User: An exposed tryptophan stands on a strand of this target, an oxidoreductase from Streptomycetaceae. How does an antibody Fv, a paired VH and VL, engage the surface around it, and which substitutions help?
Target sequence: MDHVACRGGENFLKVWSHSGGRDSVDCYANRGRTNFGGWWVDRISTGNNDLIYYDENGDSVKIERWHDITFPNRPPKVSTIEIL
Starting design, VH and VL: VH: EVQLQESGPSLVKPSQTLSLTCSVTGDSITDFEWSWIRKFPGNKLEYMGYISYRGKADYHPSLKSRISITRDTSKNQHYLQLSSVTTEDTATYYCANDDLYYWGEGTLVTVSA VL: DIVLTQSPATLSVTPGDSVSLSCRASQSVGSNLHWYQQKSHESPRLLIKYTSTRASGIPSRFSGSGSGTDFTLSINSVETEDFGMYFCQQDGDWPLTFGGGTKLEIK

Folding the sequences together gives this model.
């Protein structure tokens, strides 16, 4: 799983998140798993990737490719992300 | 195609506020984050701060007391204000997107009495 | 702040030479190290993102390597269009910082 420039491609997994008053947009490509650090996720765009994210309680959620999901009220606190 | 263009005065007097506009075409500024960077004489680059997709700004600690980054989503523009300038603020000012992939052309601002 | 130290400050070469530019971070940035080129009177241009991933449209003669605190930009067979300034930049910790640059110039 590679951390990539968001403008390097349109089909990357994109994750909008915040922690400690700081906001970030991060993009990823290729199969794998990475620690996400427990940031509050506001939006996910999967592009050409099937995603599993894990919250800090160990619960997991799968989001299939070609979805754009917004979490306006109850953002999950995500510990780990994985592209299948 | 995403394009960024800085605009504003090229000459500012000491103690005044430097004000610049970044105009963005090809993207909605609410989908991504937008940065200001400056390049001093002598080729030193400083990341000044950014405005987030939620409209929240964060700043380099050394500038925090005198910098403001804001946006107008209806105009697809974001703005830099730097107060109480000195000659040490003379630099070329760039706006850029969040991963510093697209940069504006830059605008030289000279601070001189 | 994470300090990025680039060396050498100036590198004088003949077109066709292969070169390596160094960037050393004062603390680990993981893979969060990026490279930019800036020619005279131009804006910076992203070359390499996340240590080793070439940006779109960047020729294969540019490559990046390293991890943690030690990073290298390599240019195989320098071309005349490659002369200019090269900067590393980190986003592994706030605030984002740039290196002091390496000037690549014709010998």
């Amino acid at each position: 799983m590679d951390h990539v420039a968001c403008r390097g491609g349109e089909n990357f997994l994109k994750v909008w998140s915040h922690s400690g008053g700081r906001d970030s947009v991060d993009c990823y490509a290729n199969r794998g798993r990475t620690n996400f650090g427990g940031w509050w996720v506001d939006r996910i765009s999967t592009g050409n990737n099937d995603l599993i994210y894990y919250d800090e309680n160990g619960d997991s959620v799968k989001i299939e490719r070609w979805h754009d999901i917004t979490f306006p009220n109850r953002p999950p606190k995500v510990s780990t992300i994985e592209i299948l | 195609e995403v394009q960024l263009q800085e605009s504003g005065p090229s000459l500012v007097k000491p103690s005044q506020t430097l004000s610049l506009t970044c105009s963005v075409t090809g993207d909605s500024i609410t989908d991504f984050e937008w940065s200001w960077i400056r390049k001093f004489p002598g080729n030193k680059l400083e990341y000044m701060g950014y405005i987030s997709y939620r409209g929240k700004a964060d700043y380099h600690p050394s500038l925090k007391s005198r910098i403001s980054i804001t946006r107008d989503t209806s105009k697809n523009q974001h703005y830099l204000q730097l107060s109480s300038v000195t000659t040490e603020d003379t630099a070329t000012y760039y706006c850029a997107n969040d991963d510093l992939y697209y940069w504006g052309e830059g605008t030289l601002v000279t601070v001189s009495a | 702040d994470i300090v990025l130290t680039q060396s050498p400050a100036t590198l004088s070469v003949t077109p066709g030479d292969s070169v390596s530019l160094s960037c050393r971070a004062s603390q680990s940035v993981g893979s969060n190290l990026h490279w930019y080129q800036q020619k005279s009177h131009e804006s910076p241009r992203l070359l390499i993102k996340y240590t080793s991933t070439r940006a779109s449209g960047i020729p294969s003669r540019f490559s990046g390597s390293g991890s943690g605190t030690d990073f290298t930009l390599s240019i195989n067979s320098v071309e005349t269009e490659d002369f200019g300034m090269y900067f590393c930049q980190q986003d592994g910790d706030w605030p984002l910082t740039f290196g002091g640059g390496t000037k690549l110039e014709i010998k």

Advisor: The tryptophan is Trp16. In the starting design, VH Tyr53 lies against it and the backbone of VH Asp31 hydrogen-bonds to it. Nearby are acidic Asp23 and basic Arg7 and Arg22, so charge matters here. Everything said here about structure or binding is computed, not measured. Numbering runs sequentially along each chain. The starting design is the first reference.

User: Take VH Phe32 to Tyr, Arg54 to Ser and Asp58 to Ser together. What happens?

Advisor: The modelled interface deteriorates sharply, and the reference stays. Phe32 lies against target Arg7, Arg54 forms a salt bridge with Asp23 and Asp58 forms one with Arg22. The mutant has no reliable modelled placement, so its new contacts can't be read. Losing charged partners at 54 and 58 may contribute, but the substitutions aren't separated.

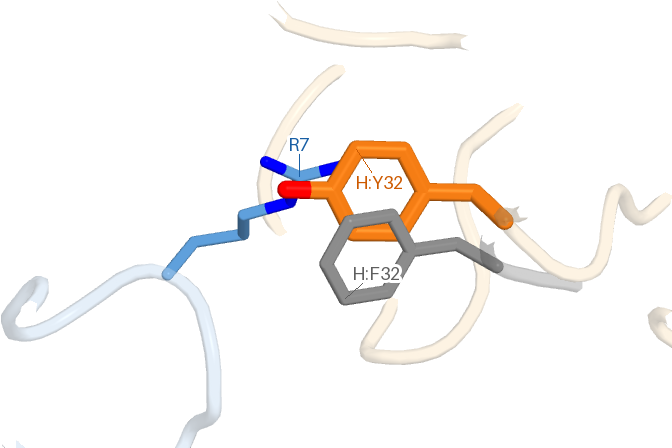
VH Phe32 to Tyr near target Arg7, laid onto the earlier pose, with the old side chain gray, the new one orange and target residues blue. These views use one predicted model apiece and draw its polar contacts as dashes; a bond that most other predictions lack is treated as absent in the text.

User: And VH Glu33 to Ser alone?

Advisor: The modelled interface improves, and this mutant becomes the reference. Glu33 sits against Asp23, Ser24 and Val25, its negative charge close to that of Asp23. Ser33 only grazes Val25. Relief of charge repulsion probably outweighs the lost contact. Nearby, Phe32 moves from Arg7 to Cys6.

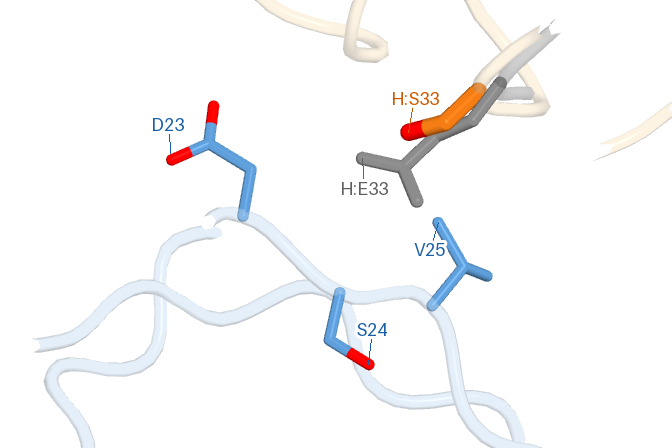
VH Glu33 to Ser, with target Asp23, Ser24 and Val25.

User: On that reference, what does VH Phe32 to Tyr do by itself?

Advisor: Predicted affinity is about the same, so the reference keeps Phe32. Phe32 rests on Cys6, whereas the Tyr32 side chain hydrogen-bonds to the backbone of Gly8. One contact seems to make up for the other.

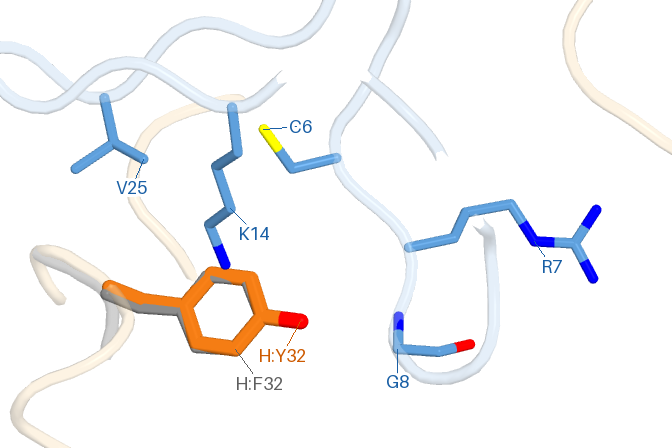
VH Phe32 to Tyr, with target Cys6, Arg7, Gly8, Lys14 and Val25.

User: Next, VH Tyr101 to Trp and Tyr102 to Lys, with VL Ser56 to Asn?

Advisor: Predicted affinity is far lower; the reference is retained. All three original residues touch Arg7, and Tyr102 also hydrogen-bonds to the backbone of Gly8. The mutant's pose is too uncertain to show what replaces this. Lys102 would bring positive charge towards Arg7, a plausible but unisolated cause.

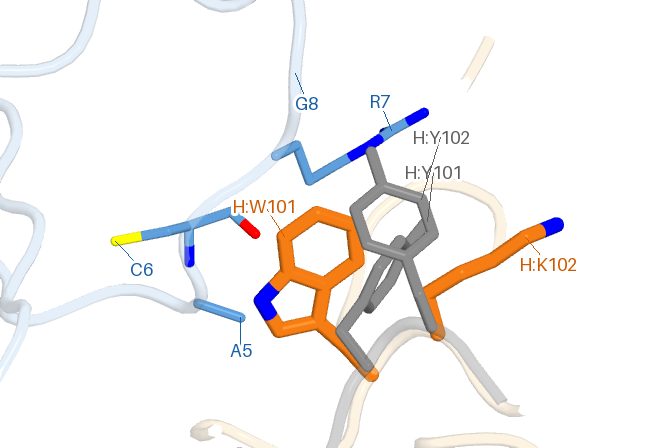
VH Tyr101 to Trp and Tyr102 to Lys, laid onto the earlier pose beside target Ala5, Cys6, Arg7 and Gly8.

User: What of VH Phe32 to Ile, Arg54 to Thr and Asn97 to Phe?

Advisor: The modelled interface deteriorates, so none of these is kept. Ile32 contacts Arg7 instead of Cys6, Thr54 has only slight contact with Asp23, and Phe97 finds no stable partner. The whole pose shifts, and Asp31 loses its backbone bonds to Lys14 and Trp16. Loss of Arg54's charge pairing with Asp23 is one likely factor among the three substitutions.

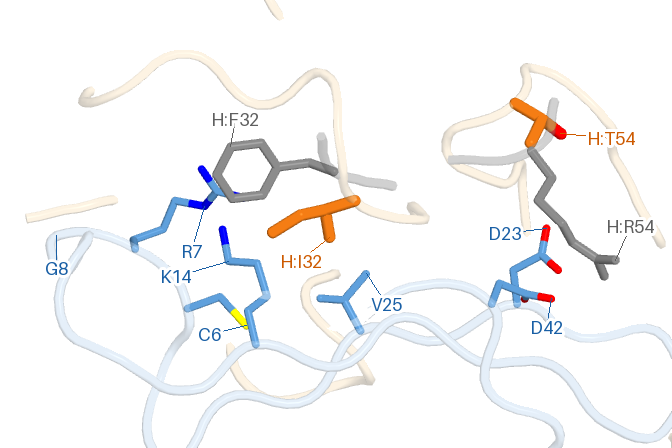
VH Phe32 to Ile and Arg54 to Thr, with target residues including Cys6, Arg7, Asp23 and Asp42.

User: How does VH Lys56 to Arg fare?

Advisor: Predicted affinity hardly changes, and Lys56 stays in the reference. Lys56 hydrogen-bonds to the backbone of Gly21; Arg56 makes only glancing contact with Gly21 and Asp23. The positive charge is preserved, which may be why the swap is tolerated.

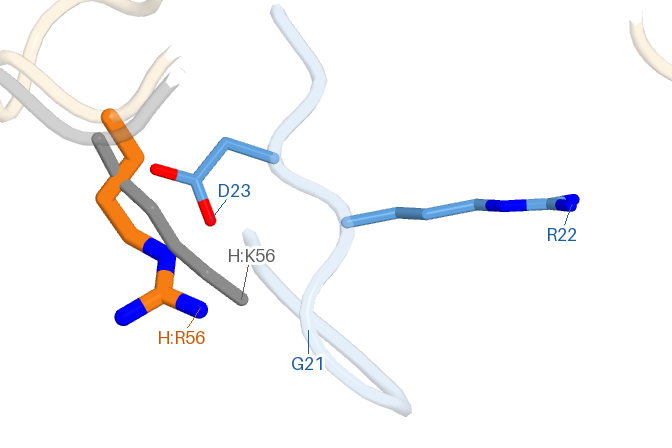
VH Lys56 to Arg, with target Gly21, Arg22 and Asp23.

User: Now VH Phe32 to Leu and Ser52 to Lys, plus VL Tyr50 to His?

Advisor: The modelled interface is much worse, leaving the reference as it was. Ser52 hydrogen-bonds to Asp23, and VL Tyr50 both hydrogen-bonds to and lies against His3. With no trustworthy pose for the mutant, the cause stays open; the extra bulk of Lys52 may be hard to fit.

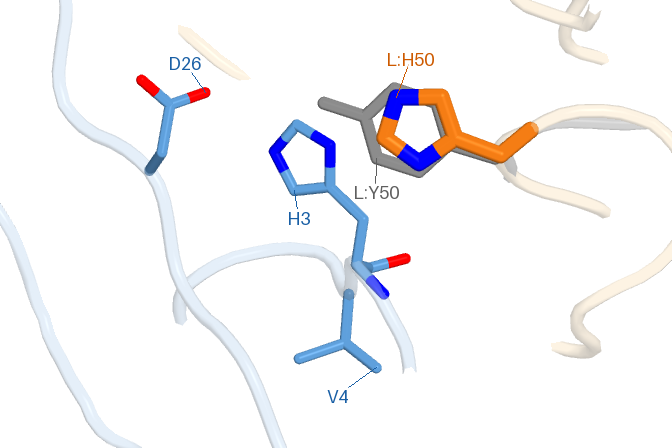
VL Tyr50 to His, laid onto the earlier pose near target His3, Val4 and Asp26.

User: Consider VH Ser33 to His, Lys56 to Glu, Asp99 to Phe and Tyr102 to Ala.

Advisor: Predicted affinity drops greatly, and the reference is unchanged. Asp99 hydrogen-bonds to the backbone of Cys6, which Phe's side chain cannot do, and Ala102 is too small to replace Tyr102's contact with Arg7. Those losses may matter, but the model gives no firm placement and the four substitutions are confounded.

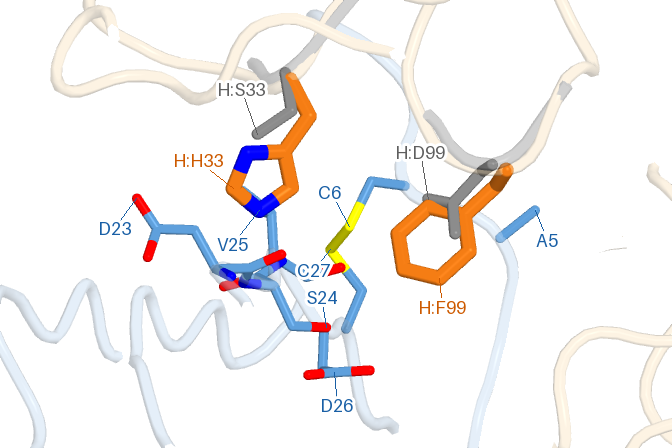
VH Ser33 to His and Asp99 to Phe, laid onto the earlier pose beside target residues including Cys6, Asp23, Val25 and Asp26.

User: And VH Phe32 to Tyr and Asp99 to His, with VL Asp93 to Ser?

Advisor: The modelled interface improves greatly, and all three substitutions enter the reference. His99 lies against His3 and hydrogen-bonds to Ser24, Asp26 and the backbone of Val25. Tyr32 keeps Cys6 and adds the Gly8 backbone bond, while VL residue 93 has no steady target contact before or after. VH Glu1 also gains a salt bridge with Arg7. Since Tyr32 alone is neutral on the same background, His99 is the likelier contributor, though this mutant doesn't isolate it.

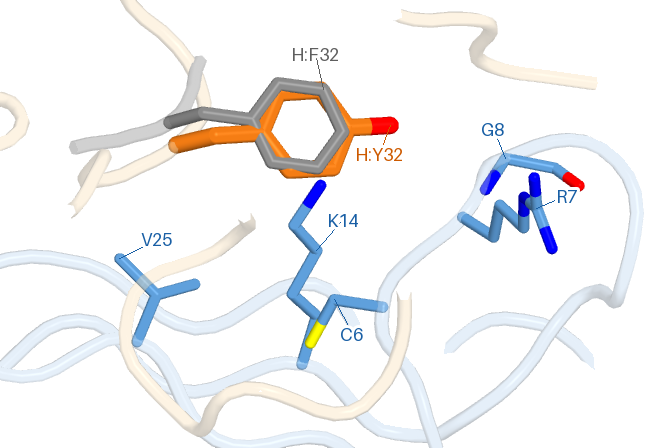
VH Phe32 to Tyr, with target Cys6, Arg7, Gly8, Lys14 and Val25.

User: From there, what does VH Tyr32 to Arg do?

Advisor: Predicted affinity is far lower, so Tyr32 remains. It rests on Cys6 and bonds to the backbone of Gly8, on either side of basic Arg7 in the sequence. A second positive charge in this area is probably unwelcome, although the mutant's own pose is unresolved.

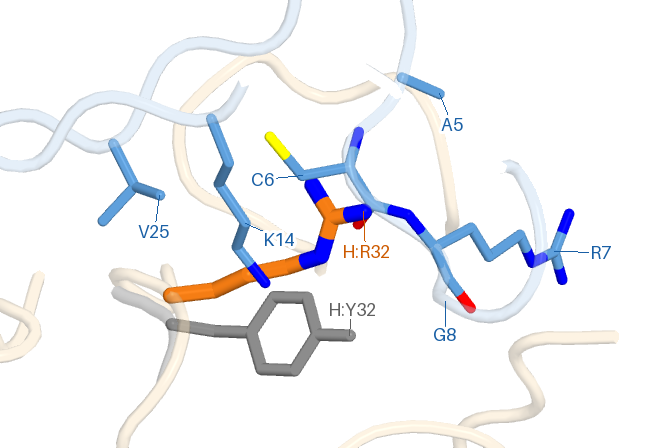
VH Tyr32 to Arg, laid onto the earlier pose near target residues including Cys6, Arg7, Gly8 and Lys14.

User: VH Thr30 to Ser?

Advisor: No real change in predicted affinity; the reference keeps Thr30. Neither side chain steadily touches the target. Around them, Tyr32 gains a hydrogen bond to Lys14 while VH Val2 loses its backbone bonding to Arg7, with no clear net effect.

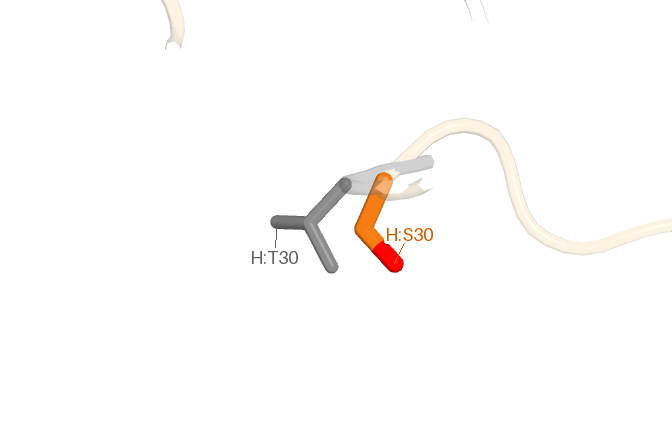
VH Thr30 to Ser, with no target residue close enough to be drawn.

User: VL Thr53 to Ser?

Advisor: The modelled interface neither improves nor deteriorates noticeably, and Thr53 stays. Both residues lie at the edge, with minimal contact to Asp2. The change is small and keeps the hydroxyl, consistent with the flat result.

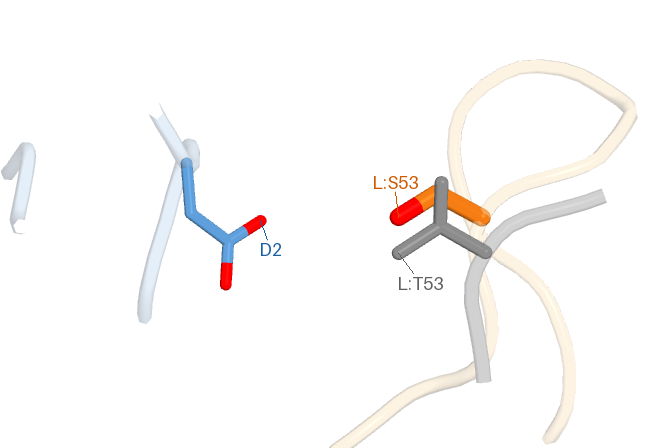
VL Thr53 to Ser, with target Asp2.

User: What if VH His99 goes to Asp, alone?

Advisor: The modelled interface deteriorates severely, so His99 is kept. Asp99 gives up the contacts with His3, Ser24, Asp26 and the Val25 backbone, returning to Ala5 and the Cys6 backbone. An acidic side chain is a poor partner for Asp26, which probably contributes. This single substitution shows that His99 matters in this background.

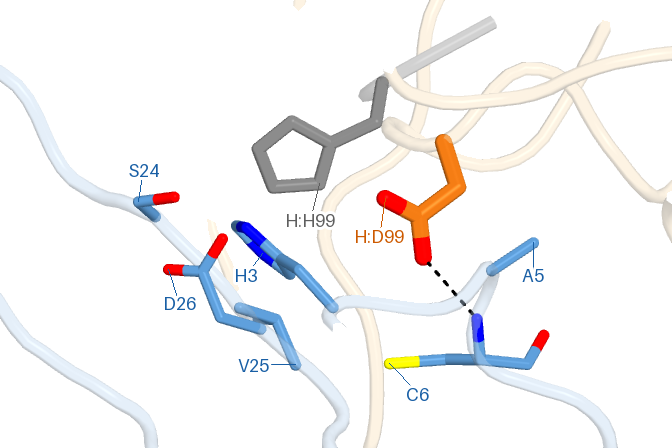
VH His99 to Asp, with target residues including His3, Cys6, Val25 and Asp26.

User: VH Asp27 to Leu, Asp31 to Glu, Tyr53 to Met and Arg54 to Pro?

Advisor: Predicted affinity is much lower, and the reference stands. Asp31 has a salt bridge with Arg43, Tyr53 lies against Trp16 and hydrogen-bonds to Asp42, and Arg54 pairs with Asp23. Met53 lacks the aromatic ring and hydroxyl, and Pro54 the charge. Either could hurt, but no dependable pose separates the effects.

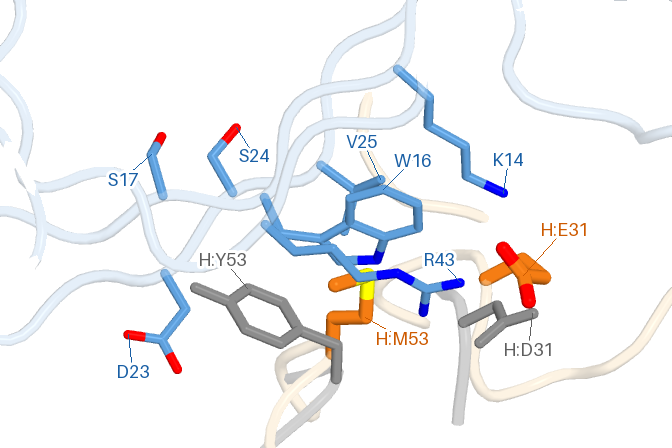
VH Asp31 to Glu and Tyr53 to Met, laid onto the earlier pose near target residues including Trp16, Asp23 and Arg43.

User: VH Thr30 to Ser, Ser33 to Asn and Lys56 to Arg, with VL Ala55 to Glu?

Advisor: The modelled interface improves, and all four substitutions join the reference. Asn33's side chain hydrogen-bonds to the backbone of Asp23, where Ser33 has only slight contact with Val25. Arg56 loses the Gly21 backbone bond, and neither residue 30 nor VL Glu55 steadily touches the target. Ser30 and Arg56 are each neutral alone on earlier references, so polar, uncharged Asn33 is a plausible source of the gain, not a proven one.

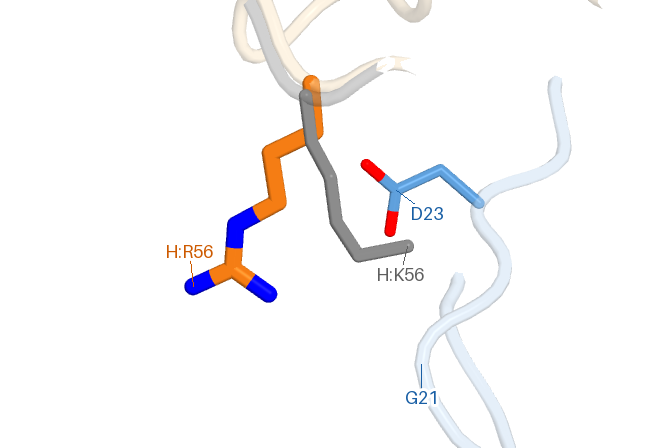
VH Lys56 to Arg, with target Gly21 and Asp23.

User: VH Asp58 to Glu on this reference?

Advisor: Predicted affinity stays level, and Asp58 is retained. Both side chains lie against Arg22. They share a negative charge, which suits that basic residue and may explain the tolerance.

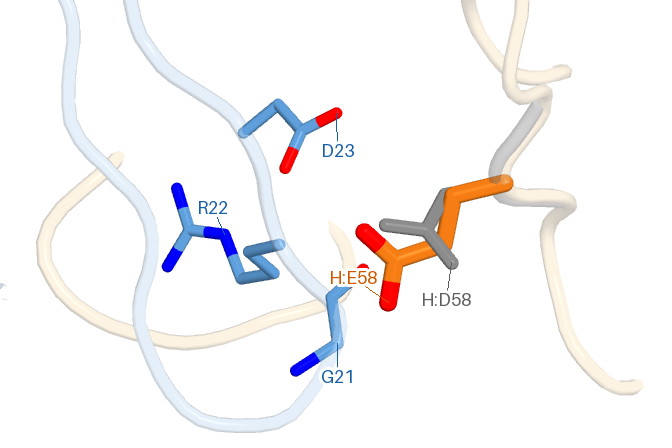
VH Asp58 to Glu, with target Gly21, Arg22 and Asp23.

User: VH Tyr32 to Phe, Asn33 to Asp and His99 to Gly, with VL Trp94 to Arg?

Advisor: The modelled interface collapses in quality, and nothing is carried forward. Asn33 bonds to the Asp23 backbone, His99 to Asp26 and the Val25 backbone, and VL Trp94 lies against Arg22. Asp33 would put negative charge near Asp23, and Arg94 positive charge near Arg22. Such repulsion may contribute, but the pose is unclear and the substitutions are not separated.

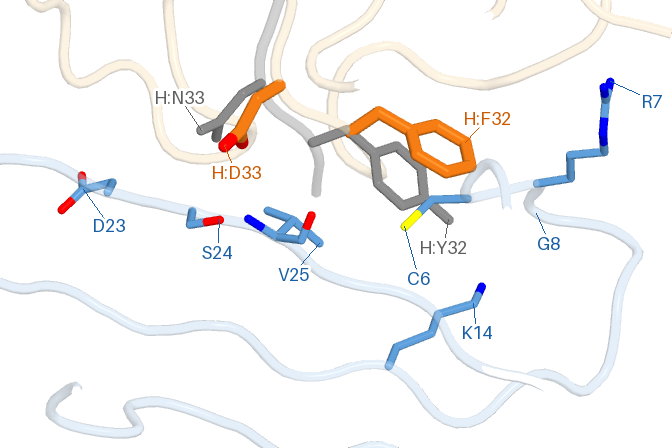
VH Tyr32 to Phe and Asn33 to Asp, laid onto the earlier pose near target residues including Cys6, Lys14, Asp23 and Val25.

User: And VH Tyr53 to Arg alone?

Advisor: Predicted affinity is far lower, so Tyr53 remains. Arg53 still lies against Trp16 and Asp23 and even forms salt bridges with Asp23 and Asp42, but contact with Val25 goes, as does Arg54's contact with His18. The contacts don't fully explain so large a loss; the missing aromatic ring may be part of it.

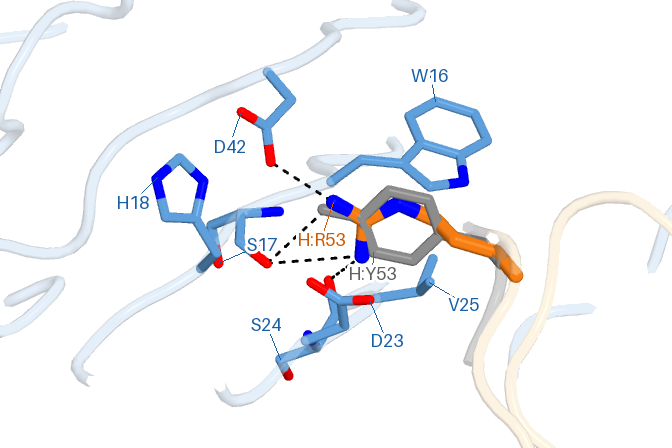
VH Tyr53 to Arg, with target residues including Trp16, Asp23, Val25 and Asp42.

User: Which design ends up best, and what does it carry?

Advisor: The best is the mutant that brought in Asn33, still the reference. Against the starting design it has VH Thr30 to Ser, Phe32 to Tyr, Glu33 to Asn, Lys56 to Arg and Asp99 to His, and VL Ala55 to Glu and Asp93 to Ser. Its predicted affinity is far higher than the starting design's, and its modelled interface is confident.
Final design, VH and VL: VH: EVQLQESGPSLVKPSQTLSLTCSVTGDSISDYNWSWIRKFPGNKLEYMGYISYRGRADYHPSLKSRISITRDTSKNQHYLQLSSVTTEDTATYYCANDHLYYWGEGTLVTVSA VL: DIVLTQSPATLSVTPGDSVSLSCRASQSVGSNLHWYQQKSHESPRLLIKYTSTRESGIPSRFSGSGSGTDFTLSINSVETEDFGMYFCQQDGSWPLTFGGGTKLEIK

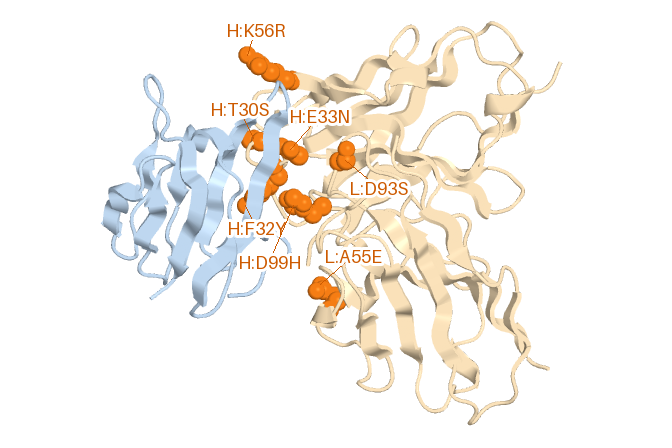
The whole final complex, target pale blue and binder pale orange, with the side chains that differ from the start as orange spheres.

User: So what does this target want from a binder?

Advisor: The predictions favor a VH-led interface matched to the target's charges. Position 99 has the clearest case: His, reaching Asp26 and the Val25 backbone, is strongly preferred to Asp. Position 33, beside Asp23, favors a small or polar uncharged side chain: Ser beats Glu, and Asn appears in a better combination, while Asp appears only in a failed one.

At 53, keep Tyr against Trp16; Arg fails there despite its new salt bridges. At 32, Phe and Tyr perform alike when compared directly, but Arg is strongly disfavored near Arg7. At 58, either acid suits Arg22, and at 56 Lys and Arg are interchangeable.

Other advice is more tentative, because the evidence comes from combined substitutions. Keeping Arg54 opposite Asp23, Ser52 beside it, Tyr101 and Tyr102 around His3 to Arg7, and VL Tyr50 and Trp94 at the edge is prudent, since every mutant changing them is predicted to be worse. Above all, avoid placing like charges together, and don't assume that an added salt bridge will make up for a lost aromatic contact.